The target is a bacteriocin resistance YdeI/OmpD-like protein from Paenisporosarcina.

Target sequence: MKRKTSVNCQVAPDNYVITEEIREIFERESVLLMFVNLPTGYQKQYLEWLLSAKRQETRDKRLVEAVYKLRAGFRQPYGK

Starting antibody Fv (heavy chain H: and light chain L:, each numbered sequentially; target residues carry no prefix): VH: QVQLQQSGAELVKPGASVKLSCKASGYTFTNYAINWVRQRPEQGLEWIGWIIPRNGNTQYNEKFKGKATLTTDTSSSTAYMQLSRLTSEDSAVYFCARGDPQGAFDYWGQGTLVTVSA VL: DIVMTQSPATLSVTPGDRVSLSCRASQSIRTVLHWYQQKSHESPRLLIKYASDLMSGIPSRFSGSGSGSDFTLSINSVEPEDVGVYYCQNIYSSTPTFGAGTKLELK

In silico complex, binder last:
């Protein structure tokens, strides 16, 4: 476990890491900066939602929707 | 019921500008993108650009950068497209369409005919 | 950008025929493709999302198939009301692109 000292708390490691595919798509669609500027908890929600898709067809639908939501300023992958 | 009501036909001279409107009803305007599509006589569909009413973000087809300007007025649930420096090549029907988060244009306006005549 | 090529440009049919309309992408777009119908003097109407997901209210005689770069819209028994132009649309990238359309007409 990595340890950091800031504002009196330690953030636990995030088990969800952006994949090369997702990074490339977010960069291509000019939403990567929007994504990395989200609070870590919201970044995790997007990655959990995207990476939990077992079928590529479902992942593709979620990727299209994630790009839209990031462009529209939604901090979370679900809800309107 | 979702409805997009577009403004009436325009007859204009070359070099002029026109501002088309697309009034949305039956849904929360700020939850969906508005896309604009050109269809010239006897031709297919050309995507012009989208605007996201929630924050005003836009993206344009490179062909239409400098030609089209997209805006919205969220208080009236209305999207606008201004077309500038019109030529006869801009004579067409212009559609607005609601873009869902999956990128589908699920509801379309009735179209606005723009005729540019010397 | 991704070029969408539709064939044939025009298809002349008799009611009751089974027809297939082709849409080909210049590179793989997986299943990220939508189909639209435009009848004469009308706005386009969304028929199918993601290559094969039929929209509510669209007759079951319509179906879509394909993935990667080759896609097909099928009508298993054409009716006179199906006359119109059919467009495929790539949405894999941020700049949606339409094919040139296939015009379906009666003989």
């Amino acid at each position: 476990m990595k340890r950091k000292t800031s504002v009196n708390c330690q953030v636990a490691p995030d088990n969800y890491v952006i994949t090369e595919e997702i990074r490339e798509i977010f960069e291509r669609e000019s939403v990567l900066l929007m994504f990395v500027n989200l609070p870590t908890g919201y970044q995790k929600q997007y990655l959990e939602w995207l990476l939990s898709a077992k079928r590529q067809e479902t992942r593709d639908k979620r990727l299209v929707e994630a790009v839209y939501k990031l462009r529209a300023g939604f901090r979370q992958p679900y809800g309107k | 019921q979702v409805q997009l009501q577009q403004s009436g036909a325009e007859l204009v001279k070359p070099g002029a500008s026109v501002k088309l409107s697309c009034k949305a009803s039956g849904y929360t305007f700020t939850n969906y993108a508005i896309n604009w599509v050109r269809q010239r006589p006897e031709q297919g569909l050309e995507w012009i650009g989208w605007i996201i009413p929630r924050n005003g973000n836009t993206q344009y087809n490179e062909k239409f950068k400098g030609k089209a300007t997209l805006t919205t007025d969220t208080s009236s649930s209305t999207a606008y497209m201004q077309l500038s420096r019109l030529t006869s090549e801009d004579s067409a029907v212009y559609f607005c369409a609601r873009g869902d988060p999956q990128g589908a244009f699920d509801y379309w306006g009735q179209g606005t005919l723009v005729t540019v005549s010397a | 950008d991704i070029v969408m090529t539709q064939s044939p440009a025009t298809l002349s049919v008799t009611p009751g025929d089974r027809v297939s309309l082709s849409c080909r992408a210049s590179q793989s777009i997986r299943t990220v493709l939508h189909w639209y119908q435009q009848k004469s003097h009308e706005s386009p109407r969304l028929l199918i999302k993601y290559a094969s997901d039929l929209m509510s209210g669209i007759p079951s005689r319509f179906s879509g198939s394909g993935s990667g770069s080759d896609f097909t819209l099928s009508i298993n028994s054409v009716e006179p009301e199906d006359v119109g132009v059919y467009y495929c649309q790539n949405i894999y990238s941020s700049t949606p692109t339409f094919g040139a359309g296939t015009k379906l007409e009666l003989k």

Nothing here is measured in a lab: the structures are predicted, and each effect is judged by a computed score of the interface.

## Round 1

What does H:G99K + L:D53E do to the starting design? H:G99, in CDR-H3, has no steady target contact, while L:D53, in CDR-L2, forms a salt bridge with K61.

Result: The pair is predicted to be beneficial and is carried forward. L:E53 keeps the bridge, perhaps reaching it more comfortably. Yet H:K99 sits near the like-charged R71 and H:P101 loses contact with Y68, so the gain has no obvious source.

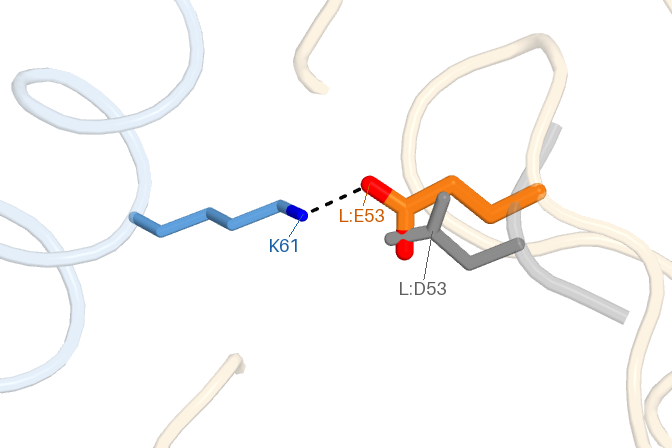
L:D53E beside K61, with the old side chain gray, the new one orange and the target blue. Each close-up shows one of several predicted models, with close polar atoms joined by dashes; a bond that most other predictions lack is treated as absent in the text.

## Round 2

How does H:R54N + L:M55L compare? H:R54, in CDR-H2, hydrogen-bonds to the backbone of A72 and G73 and rests against F74, where a target helix turns into a loop. L:M55 makes no lasting contact.

Result: The design is far inferior by the score. H:N54 keeps only the A72 bond, and L:L55 stays off the target. Asparagine is probably too short to reach along the loop.

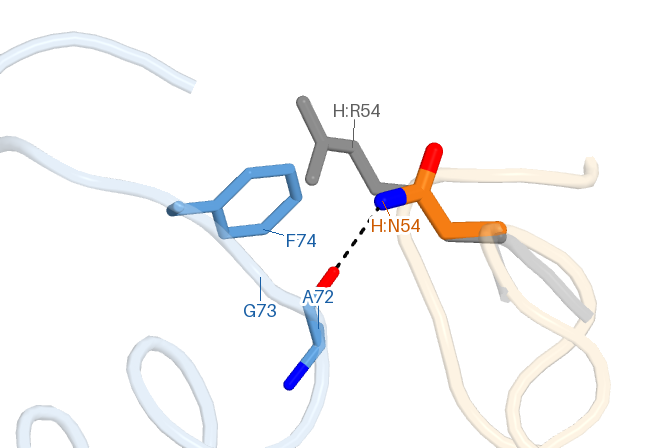
H:R54N with A72, G73 and F74.

## Round 3

What about two glycines, H:P101G + L:T31G? H:P101 lies against E65, and L:T31, in CDR-L1, grazes E57 and D60.

Result: This is predicted to be deleterious. H:G101 only brushes V64 and E65, and L:G31 only D60. Glycine offers less surface and may also loosen both loops.

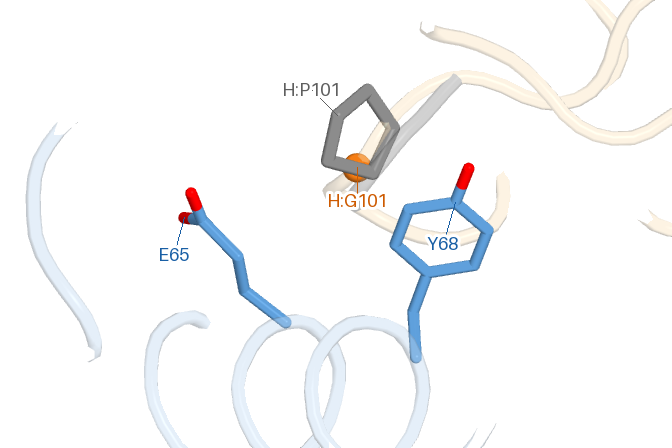
H:P101G with E65 and Y68.

## Round 4

What follows from H:N31S + L:T95P? H:N31, in CDR-H1, bonds to Y68 through its backbone. L:T95, in CDR-L3, has no steady contact.

Result: Far superior by the score, this becomes the best design so far. H:S31 keeps the backbone bond. L:P95 stays off the target, but L:S93 now packs against and hydrogen-bonds to R28, and L:S94 gains a bond to E29. Proline may hold the loop in a useful shape, though neither substitution is tested alone.

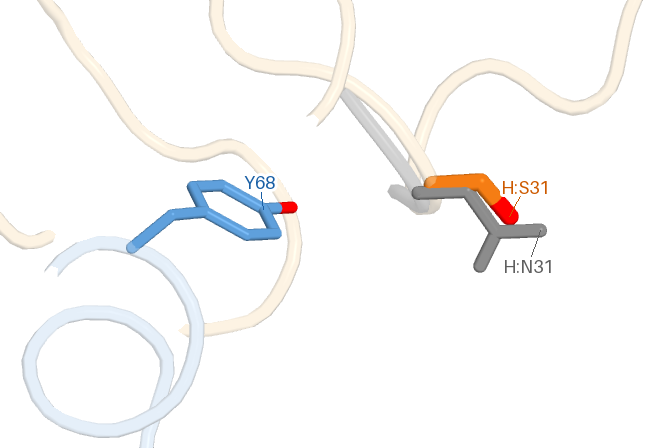
H:N31S beside Y68.

## Round 5

Where does H:G103D + L:Y92P lead? H:G103 grazes V64. L:Y92 lies against R28 and bonds to it through its backbone.

Result: The prediction is strongly deleterious. H:D103 still hardly meets V64. L:P92 keeps the backbone bond but packs against E29, V64 and V67 instead. H:Q102 and L:T31 gain contacts, while the L:S93 bond to R28 and the H:P101 contact with E65 disappear. A second proline may distort CDR-L3.

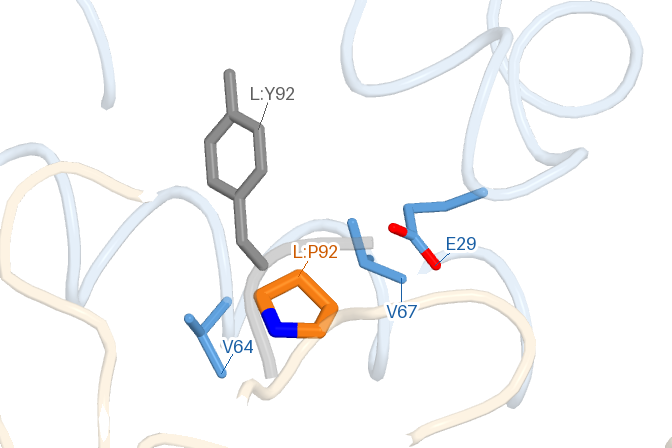
L:Y92P with E29, V64 and V67, the old binder laid onto the new pose.

## Round 6

How does H:N55A + L:S93F fare? H:N55 touches A72 and hydrogen-bonds to the backbone of R71 and A72. L:S93 touches and bonds to R28.

Result: It is inferior by the score. H:A55 and L:F93 still touch A72 and R28, but neither side chain can hydrogen-bond, which likely explains the drop. L:R30 also leaves Q56.

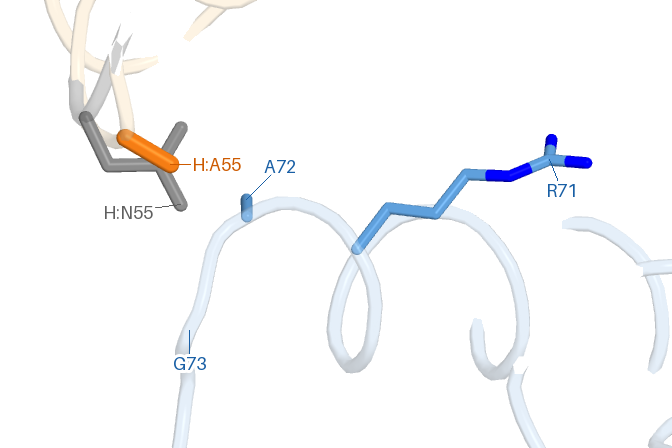
H:N55A with R71, A72 and G73.

## Round 7

What happens with H:Y32K + L:R30T? H:Y32 skims Y68. L:R30 forms salt bridges with E21 and D60 and lies against Q56 and D60.

Result: The pair is predicted to be highly deleterious. H:K32 still skims Y68. L:T30 and L:T31 hydrogen-bond to D60, but both salt bridges are gone. A short, neutral side chain seems a poor match for two acids.

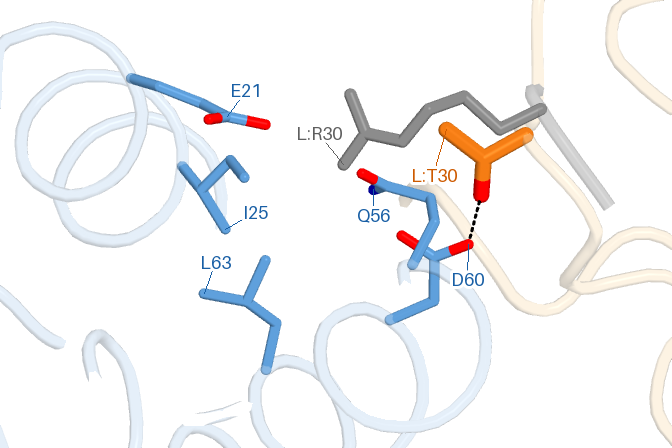
L:R30T with E21, I25, Q56, D60 and L63.

## Round 8

What is the effect of H:I52K + L:S93L? H:I52 nestles against Y68, R71 and A72, and L:S93 hydrogen-bonds to R28.

Result: By the score, it is far inferior. H:K52 touches only F74, and L:L93 meets R28 without the bond. H:A33 and H:W50 gain packing, but H:S31 loses Y68 and H:R54 loses A72 and F74. A charged chain probably fits this patch badly and displaces its neighbors.

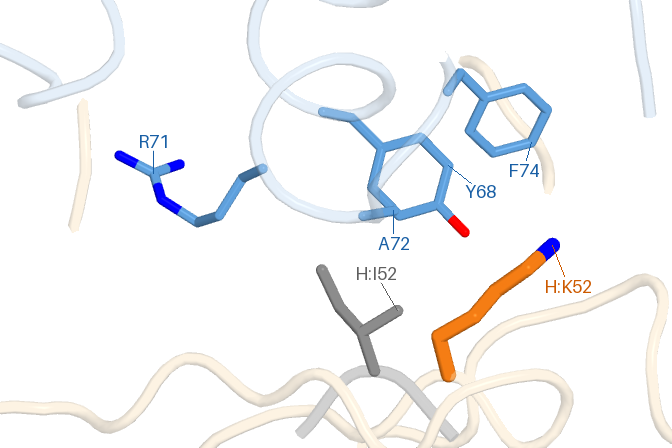
H:I52K with Y68, R71, A72 and F74.

## Round 9

And L:E53D + L:Y92N? L:E53 pairs with K61, and L:Y92 meets R28 with both side chain and backbone.

Result: The change is predicted to be deleterious. L:D53 keeps the salt bridge but sits near the like-charged E57, and L:N92 retains only the backbone bond. Either could outweigh the contacts that H:Q102 gains with K61 and L:T31 with D60.

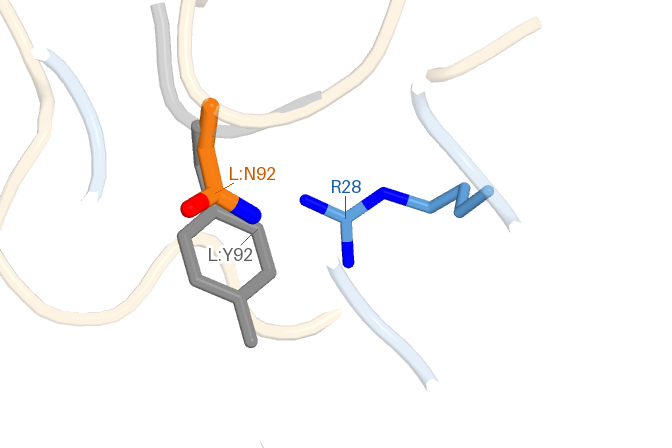
L:Y92N beside R28.

## Round 10

What comes of H:R54V + H:G103Q? H:R54 bonds to the A72 backbone and lies against F74, while H:G103 just reaches V64.

Result: This design is far inferior by the score. H:V54 only grazes A72. H:Q103 packs against V64 and Y68, but H:N55 and H:P101 lose their packing on A72 and E65. Valine likely lacks the reach and polarity needed, and glutamine may crowd CDR-H3.

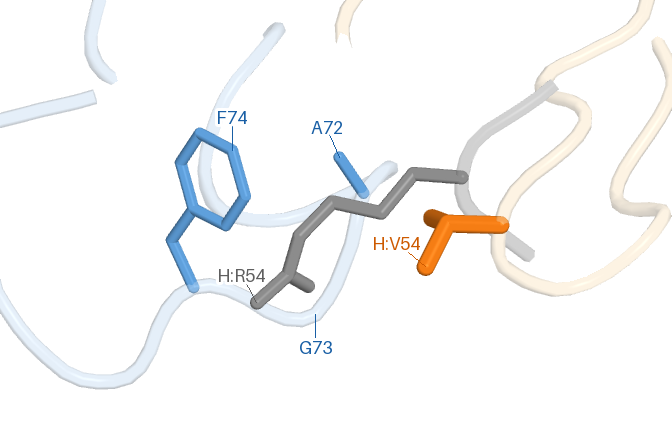
H:R54V with A72, G73 and F74.

## Round 11

How do H:Y32F + H:I52L perform? H:Y32 lightly touches Y68, and H:I52 sits against Y68, R71 and A72.

Result: Together they are predicted to be strongly deleterious. Both new residues keep the old contacts, and H:R54 even adds packing on A72, so the contacts do not explain the loss. Isoleucine's exact shape or the tyrosine hydroxyl may matter.

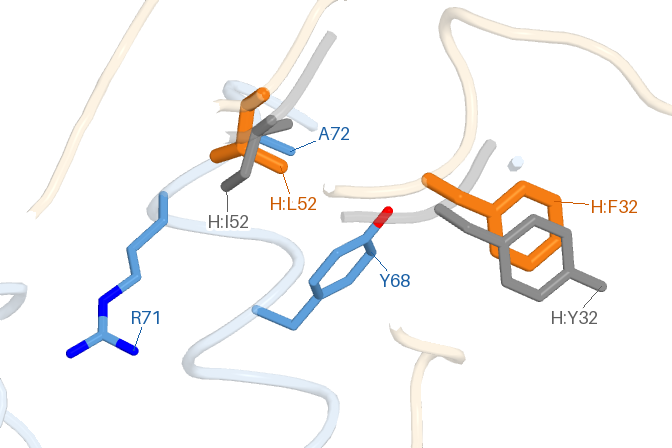
H:I52L and H:Y32F with Y68, R71 and A72.

## Round 12

What does H:S31R + L:P96W bring? H:S31 bonds to Y68 through its backbone, and L:P96 has no steady contact.

Result: The pair is predicted to be neutral and is not kept. H:R31 preserves the bond, as asparagine and serine do, presumably because it needs no particular side chain. L:W96 stays off the target. H:W50 gains Y68, H:Q59 gains R71 and H:K99 is no longer near R71, all without net benefit.

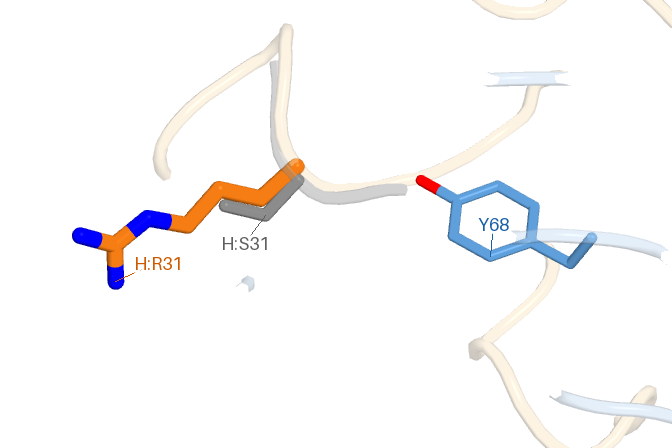
H:S31R beside Y68.

## Round 13

Does L:Y50M + L:Y92H change the picture? L:Y50 lies against K61, and L:Y92 against R28.

Result: The score ranks it far inferior. L:M50 touches D60 and K61, while L:H92 keeps only the backbone bond to R28. New contacts from H:P101 to E65 and H:Q102 to K61 do not compensate. Tyrosine's broad ring may suit these long, basic side chains better.

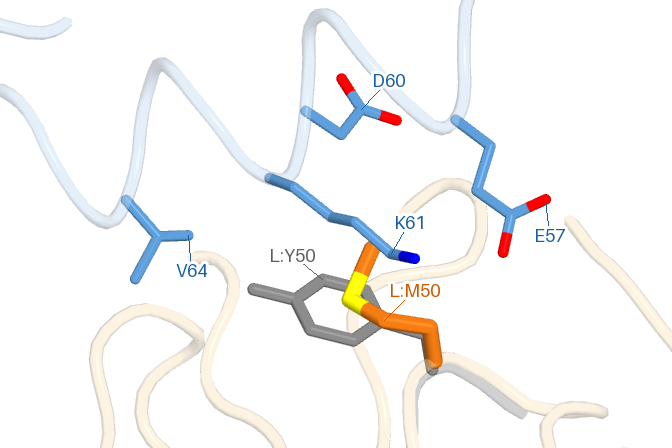
L:Y50M with E57, D60, K61 and V64.

## Round 14

What of H:I52Q + L:E53W? H:I52 contacts Y68, R71 and A72, and L:E53 forms the salt bridge with K61.

Result: A large deleterious effect is predicted. H:Q52 reaches only A72, and L:W53 hardly meets K61. Lost nonpolar packing and a lost charge pair are both plausible causes.

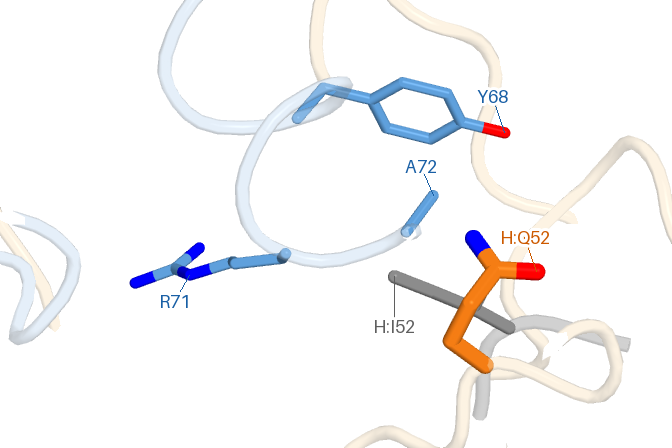
H:I52Q with Y68, R71 and A72.

## Round 15

How does H:S31R + H:R54N turn out? H:S31 has its backbone bond to Y68, and H:R54 engages A72 and F74.

Result: It is inferior to the best design so far by the score. H:R31 keeps Y68 and also packs against K80, bonding to its backbone. H:N54 holds A72 but loses F74. The drop is smaller than in round 2, so the K80 contact may partly compensate, though that round also includes L:M55L.

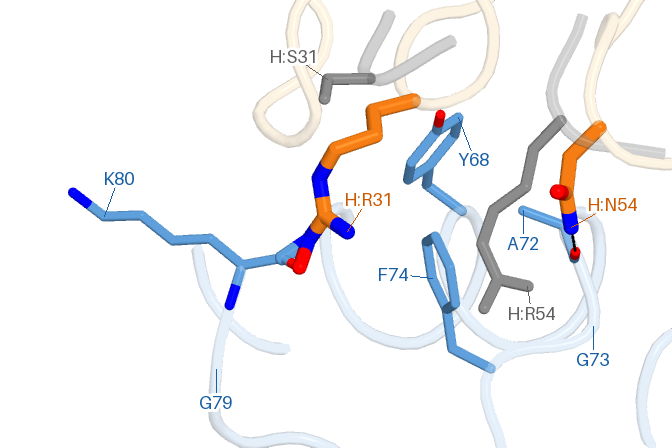
H:S31R and H:R54N with Y68, A72, G73, F74, G79 and K80.

## Round 16

What does H:P101D + L:Y50L do? H:P101 rests against E65, and L:Y50 against K61.

Result: The combination is predicted to be highly deleterious. H:D101 gains a salt bridge with K80 and a backbone bond with E65, but its charge sits beside that same glutamate. L:L50 still touches K61, while L:V32 shifts from D60 to V64 and L:R30 leaves Q56. Repulsion and the lost ring may both contribute.

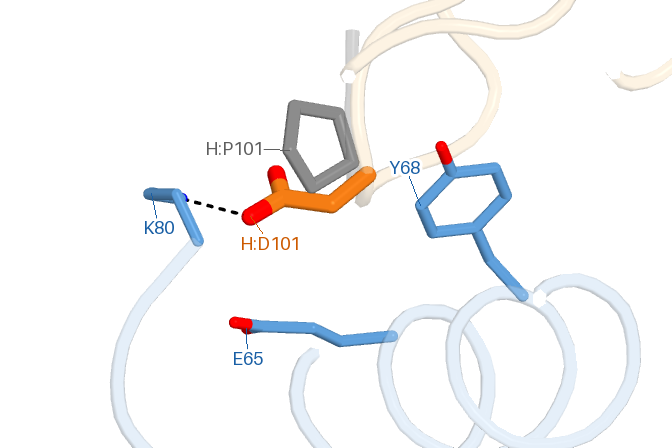
H:P101D with E65, Y68 and K80.

## Round 17

What results from H:R54V + L:S93D? H:R54 holds A72 and F74, and L:S93 hydrogen-bonds to R28.

Result: The design is far inferior by the score. H:V54 touches A72 but loses the bond and F74. L:D93 forms a salt bridge with R28 yet lies near the like-charged E29. Losing the arginine is a likely cause, since every design that replaces it falls behind.

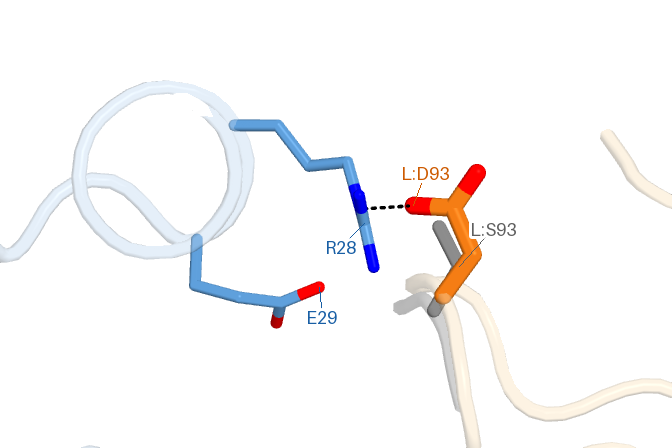
L:S93D with R28 and E29.

## What the predictions favor

The best design overall comes from round 4 and carries H:N31S + H:G99K + L:D53E + L:T95P. It is far superior to the start by the score, with a confidently predicted interface.

Final sequence: VH: QVQLQQSGAELVKPGASVKLSCKASGYTFTSYAINWVRQRPEQGLEWIGWIIPRNGNTQYNEKFKGKATLTTDTSSSTAYMQLSRLTSEDSAVYFCARKDPQGAFDYWGQGTLVTVSA VL: DIVMTQSPATLSVTPGDRVSLSCRASQSIRTVLHWYQQKSHESPRLLIKYASELMSGIPSRFSGSGSGSDFTLSINSVEPEDVGVYYCQNIYSSPPTFGAGTKLELK

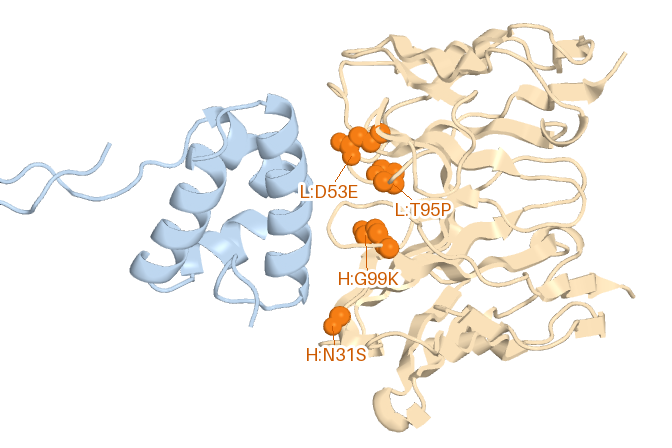
The final complex, with the target pale blue, the binder pale orange and the side chains that differ from the start as orange spheres.

Substitutions come in pairs throughout, so preferences at single positions are inferences. Around Y68 to F74, the predictions favor isoleucine at H:52 for packing, a long arginine at H:54 to reach F74, and asparagine at H:55 to bond with the backbone at the helix end. H:W50 and H:N57 also hold R71 but are never varied. H:31 works through its backbone and appears tolerant, while E65 seems to suit the uncharged H:P101.

On the light chain, they favor arginine at L:30 for E21 and D60, and tyrosine at L:50 with glutamate at L:53 for K61. At R28 and E29, they favor L:Y92 and small hydrogen-bonding serines at L:93 and L:94, possibly positioned by L:P95.

The predictions argue against shortening either arginine, swapping the contacting tyrosines or H:I52, trading hydrogen bonds for nonpolar side chains, and placing acids beside E29, E57 or E65. New contacts elsewhere do not appear to make up for losing these anchors.